# Substitutions in an antibody Fv modelled against a bacterial cupin protein

The target was a bacterial quercetin 2,3-dioxygenase C-terminal cupin domain-containing protein.

Target sequence: MVPDREGIAPRYEQKTFPDADKRGRLRLVGSSDGRDGSVVIHQDVELFAAILNAGEQVTLPLSTGRKAWLQVVRGTVAMNGQELDVGDGAAIEGEPTLTATAKVDGTEILVFDLP

Starting Fv, numbered sequentially along each chain: VH: DVQLQESGPSLVKPSQTLSLTCSVTGDSIKNKGWSWIRKFPGNRLEYMGYVAIAGNPGYNPSLKSRISITRDTSKNQYYLDLNSVTTEDTATYYCANKSGTYWGQGTLVTVSA VL: DIVLTQSPATLSVTPGNSVSLSCRASQSIDPYLHWYQQKSHESPRLLIKYATTRLSGIPSRFSGSGSGTDFTLSINSVETEDFGMYFCQQALEDLRTFGGGTKLEIK

All structures here were computed rather than measured, so every effect on binding is a prediction.

## 1. Light-chain T52S

Light-chain T52, in CDR-L2, had no consistent contact with the target. Shortening it to serine was predicted to be harmless, and the starting design remained the running best.

S52 also stayed clear of the target, which probably explains why the lost methyl group mattered little. Elsewhere, light-chain L92 gained contact with target R74, and heavy-chain I53 lost contact with target Q82.

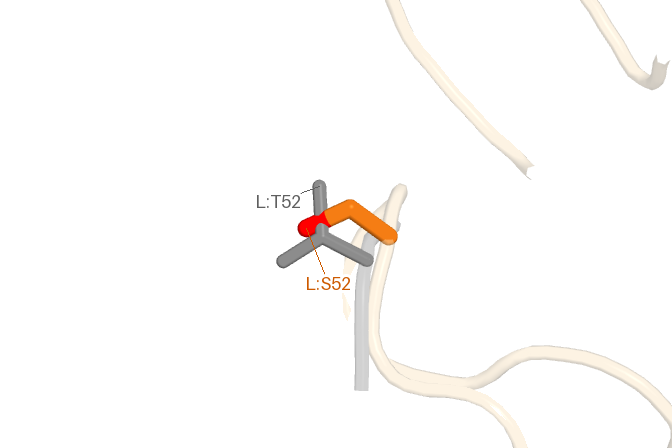
Light-chain T52S, with the old side chain gray and the new one orange; target residues, blue in the close-ups, are too distant to appear here. Each close-up shows one of several predicted models, with close polar atoms joined by dashes; a bond that most other predictions lack is treated as absent in the text.

## 2. Heavy-chain K98S / light-chain A91P

Heavy-chain K98, in CDR-H3, lay against target D85, formed a salt bridge with it and hydrogen-bonded to the backbone of target V86. Light-chain A91, in CDR-L3, only grazed V86. Together the substitutions gave a large predicted loss.

The mutant could not be placed reliably on the target. Serine lacks the reach and charge of lysine, and proline may have distorted CDR-L3, but their effects could not be separated.

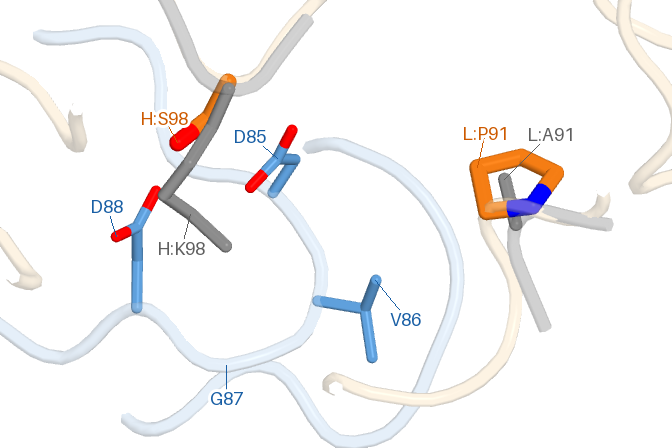
Heavy-chain K98S / light-chain A91P laid onto the earlier pose, with target D85, V86, G87 and D88.

## 3. Heavy-chain N56L

Heavy-chain N56, in CDR-H2, brushed target G87. Leucine left the modelled interaction about as strong as before and was not retained.

L56 made no lasting contact, and the pose shifted. Heavy-chain I53 lost its packing with target Q82 and L84 and its backbone hydrogen bond to D88, but met target Q71. Heavy-chain N31 reached target W69, and light-chain K49 formed a salt bridge with target D85. These gains and losses may have roughly cancelled.

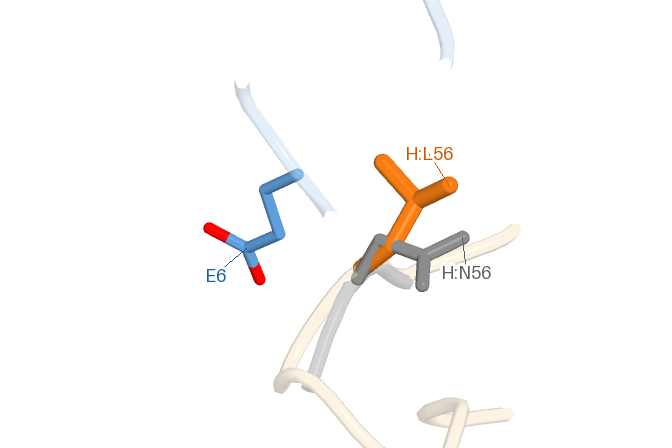
Heavy-chain N56L near target E6, with the old binder laid onto the new pose.

## 4. Heavy-chain N56I / light-chain D94P

This mutant changed heavy-chain N56, at the fringe of target G87, and light-chain D94, a CDR-L3 residue resting against target V86. It was predicted to bind much more weakly and was discarded.

Its position on the target was uncertain. Since leucine had been tolerated at heavy-chain 56, a backbone constraint from proline was a plausible cause, although the β-branched isoleucine could also have contributed.

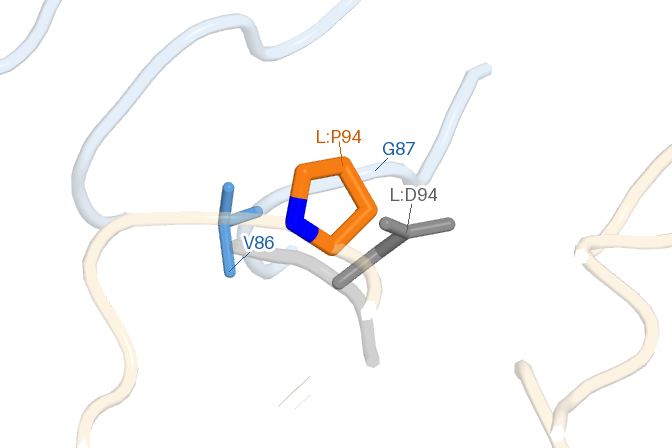
The light-chain D94P substitution beside target V86 and G87.

## 5. Heavy-chain I29V

Heavy-chain I29, in CDR-H1, did not regularly touch the target. Valine brought no appreciable predicted change, so the running best stood.

V29 likewise made no stable contact. Trimming one carbon from a hydrophobic side chain outside the interface presumably left the binding loops much as they were.

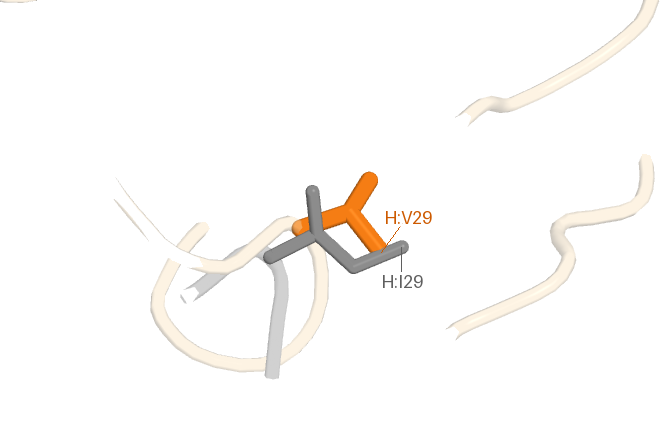
Heavy-chain I29V, with no target residue near enough to draw.

## 6. Light-chain P31Y

Light-chain P31, in CDR-L1, made glancing contact with the target loop residues V104 and D105. Tyrosine was predicted to be very harmful and was dropped.

No dependable pose emerged. The proline may have held CDR-L1 in shape, or the aromatic ring may have been too large for the space. A residue with little direct contact can still matter.

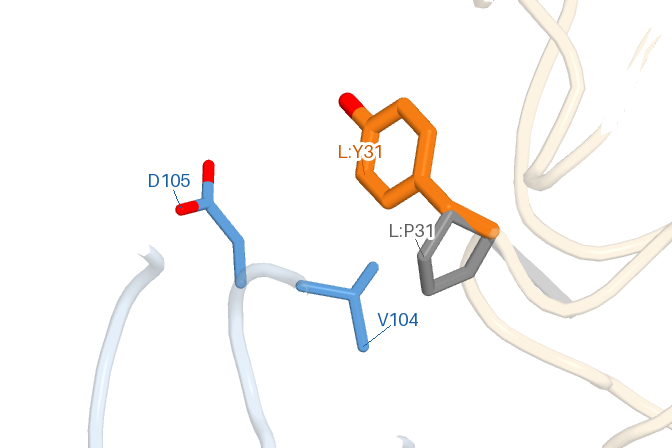
Light-chain P31Y laid onto the earlier pose, beside target V104 and D105.

## 7. Light-chain Y32N

Light-chain Y32, in CDR-L1, lay against target R74 and G75 and hydrogen-bonded to the backbone of G106. Asparagine produced a predicted gain, and this mutant became the running best.

N32 only skimmed G75, while light-chain L92 gained contact with R74. Heavy-chain I53 lost its packing with target Q82 and L84, and heavy-chain K98 its packing with target D85. With more lost than gained, the contacts did not explain the improvement.

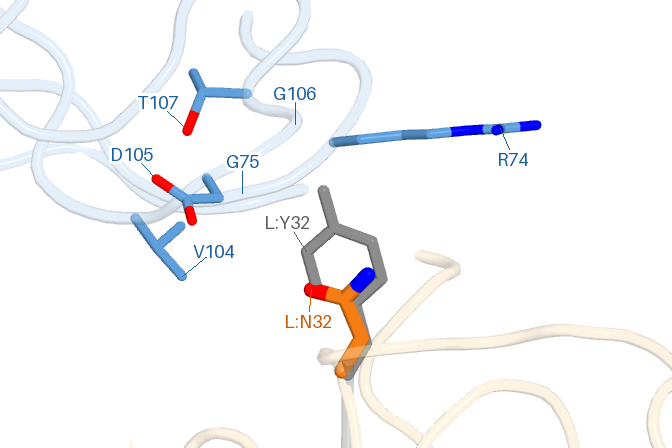
Light-chain Y32N facing target R74, G75 and the V104–T107 segment.

## 8. Light-chain P31A / A91I

Both original residues were peripheral: light-chain P31 lightly touched target V104 and D105, and light-chain A91 lightly touched target V86. The modelled interaction became far weaker, and neither substitution was kept.

The mutant had no well-defined placement. Alanine could have loosened CDR-L1, or isoleucine could have crowded CDR-L3. If position 31 was responsible, the loss of proline would account for both this result and P31Y better than bulk would.

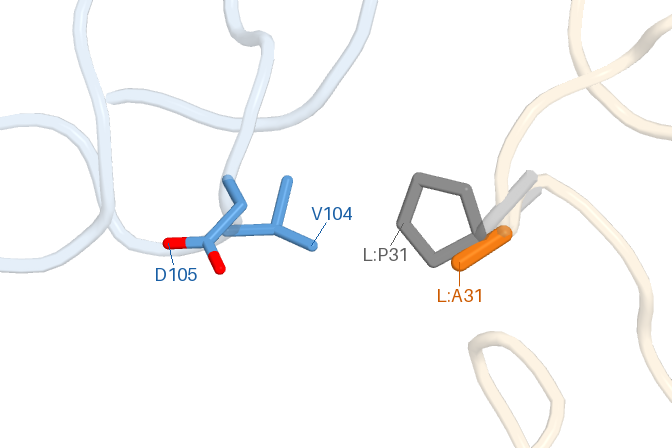
The light-chain P31A substitution laid onto the earlier pose, near target V104 and D105.

## 9. Light-chain D94A

Light-chain D94 held its carboxylate-bearing side chain against the hydrophobic target V86. With alanine, the Fv was predicted to bind more tightly. The running best now carried light-chain Y32N / D94A.

A94 preserved the V86 contact. A methyl group probably suited this surface because it avoided the cost of stripping water from a charge. It may also have eased repulsion from the acidic residues in this region of the target.

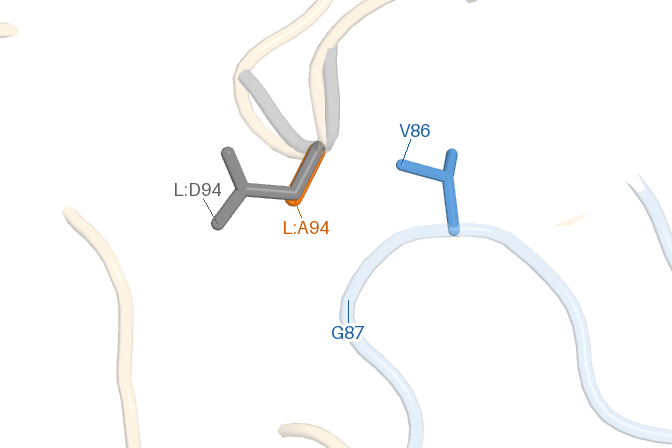
Light-chain D94A next to target V86 and G87.

## 10. Light-chain N32Y / Y50E

Light-chain N32 had only marginal contact with target G75. Light-chain Y50, in CDR-L2, hydrogen-bonded to target T76 and leaned against V104. The pair of substitutions was expected to hurt, leaving the running best unchanged.

The restored Y32 contacted target R74, G75 and V104 and regained its hydrogen bond to the G106 backbone. E50 still touched V104 but lacked the T76 hydrogen bond. Placing a charge against valine may have been costly, but the mutant also reversed a favorable substitution, so Y50E could not take all the blame.

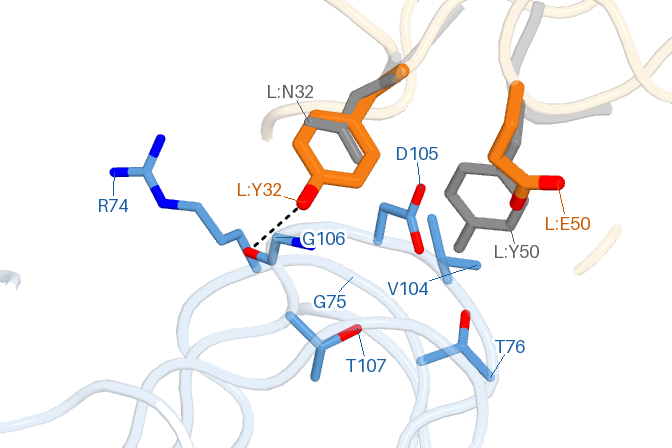
Light-chain N32Y / Y50E with target R74, G75, T76 and V104–T107.

## 11. Heavy-chain S99H / light-chain P31L

Heavy-chain S99, in CDR-H3, just reached target D85, while light-chain P31 bordered target V104 and D105. A large predicted loss followed, and the mutant was set aside.

Its binding arrangement could not be established. Histidine might have crowded the salt bridges to D85. The result also fitted a need for proline at light-chain 31, without isolating it.

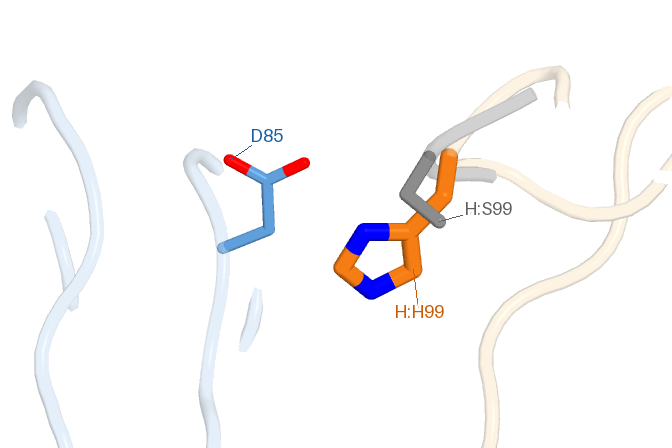
The heavy-chain S99H substitution beside target D85.

## 12. Light-chain N32R

Light-chain N32, which sat at the edge of target G75, was replaced by arginine. This substitution was predicted to be strongly harmful and was not carried forward.

There was no trustworthy pose from which to read contacts. Because tyrosine had fitted here, size alone seemed an unlikely cause. Repulsion between the new positive charge and target R74 was more plausible.

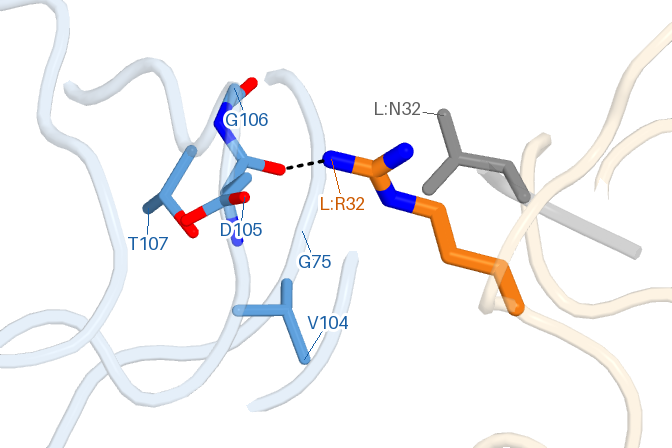
Light-chain N32R near target G75 and V104–T107.

## 13. Light-chain N32F / L92D

Light-chain N32 scarcely met target G75, and light-chain L92, in CDR-L3, rested against target R74. The modelled interaction grew stronger, and both substitutions joined D94A in the running best.

F32 spread across target R74, G75, V104 and G106, while D92 formed a salt bridge with R74. Glycines leave the backbone exposed, which may suit a flat ring, and aspartate complements arginine's charge. Either or both could have supplied the gain, particularly as the similar Y32 had fared worse than asparagine.

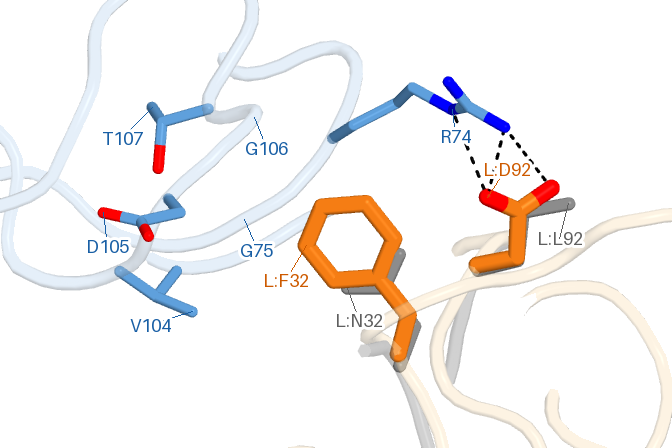
Light-chain N32F / L92D with target R74, G75 and V104–T107.

## 14. Light-chain D92L / A94R

Light-chain D92 was paired with the charge of target R74, and light-chain A94 sat against target V86. This mutant was predicted to bind more weakly than the running best, which was retained.

L92 touched R74 but could not form the salt bridge. R94 contacted both V86 and G87. The lost charge pair and the long, charged side chain beside valine were both possible causes.

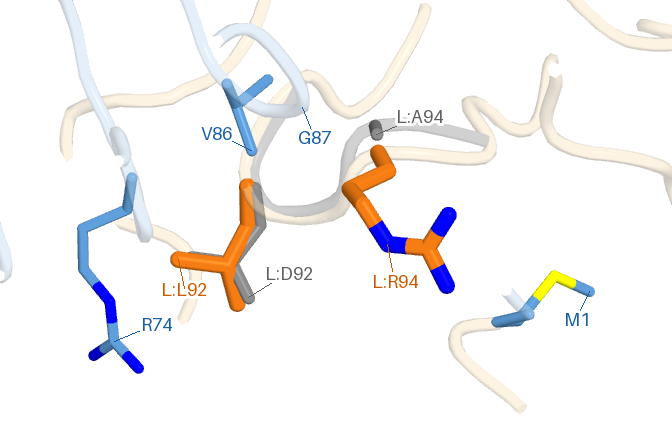
Light-chain D92L / A94R with target M1, R74, V86 and G87.

## 15. Light-chain A94R

Here light-chain A94, the neighbor of target V86, was changed while D92 stayed in place. Arginine alone also gave a predicted loss and was not adopted.

R94 touched V86 and G87 and even formed a salt bridge with target E6, so added contacts did not guarantee improvement. Alanine had now outperformed both aspartate and arginine, suggesting a preference for a small, uncharged side chain. A94R might also have accounted for the preceding loss, leaving the separate value of D92 unresolved.

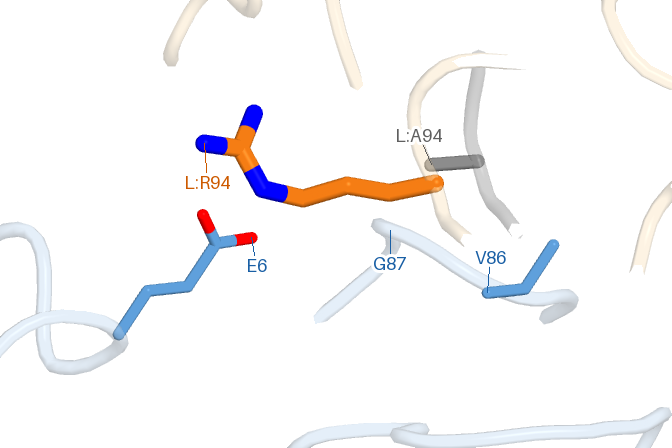
Light-chain A94R with target E6, V86 and G87.

## The overall best design

The best design was mutant 13, which differed from the start by light-chain Y32F / L92D / D94A. It was predicted to bind much more tightly than the starting Fv, and its interface was modelled with confidence.

Final sequence: VH: DVQLQESGPSLVKPSQTLSLTCSVTGDSIKNKGWSWIRKFPGNRLEYMGYVAIAGNPGYNPSLKSRISITRDTSKNQYYLDLNSVTTEDTATYYCANKSGTYWGQGTLVTVSA VL: DIVLTQSPATLSVTPGNSVSLSCRASQSIDPFLHWYQQKSHESPRLLIKYATTRLSGIPSRFSGSGSGTDFTLSINSVETEDFGMYFCQQADEALRTFGGGTKLEIK

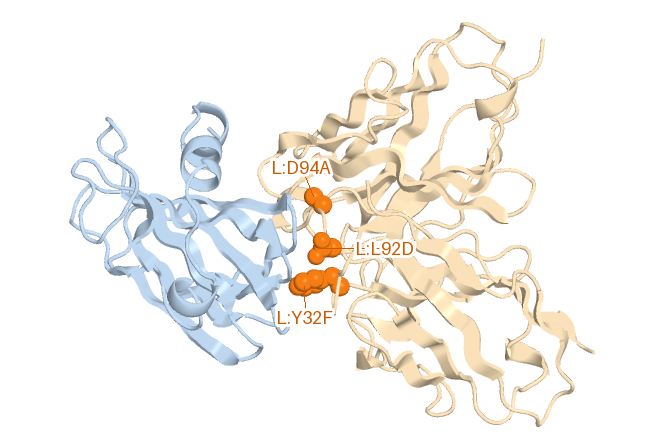
The final complex, with the target pale blue, the binder pale orange and the side chains that differ from the start as orange spheres.

## What the target wants from a binder

The predictions favored a binder that met each of two target charges with its opposite. Heavy-chain K98 and light-chain R96 paired with target D85, with K98 also hydrogen-bonding to the V86 backbone. Light-chain D92 paired with target R74. None of these was tested by a single substitution.

Around them, the favored side chains were uncharged. Light-chain F32 covered target R74, G75, V104 and G106, although its benefit was seen only alongside D92. Light-chain Y50 offered a hydrogen bond to target T76 and a ring against V104, and the small light-chain A94 suited target V86. Heavy-chain I53 lay against target L84 and D88, with a backbone hydrogen bond to D88, while heavy-chain A54 met target W69.

The predictions argued against a charge at light-chain 94, arginine at light-chain 32 and replacing light-chain P31. Changes at light-chain A91 and Y50 or heavy-chain K98 and S99 also warranted caution, as did proline at light-chain 94, though each appeared only in a double mutant.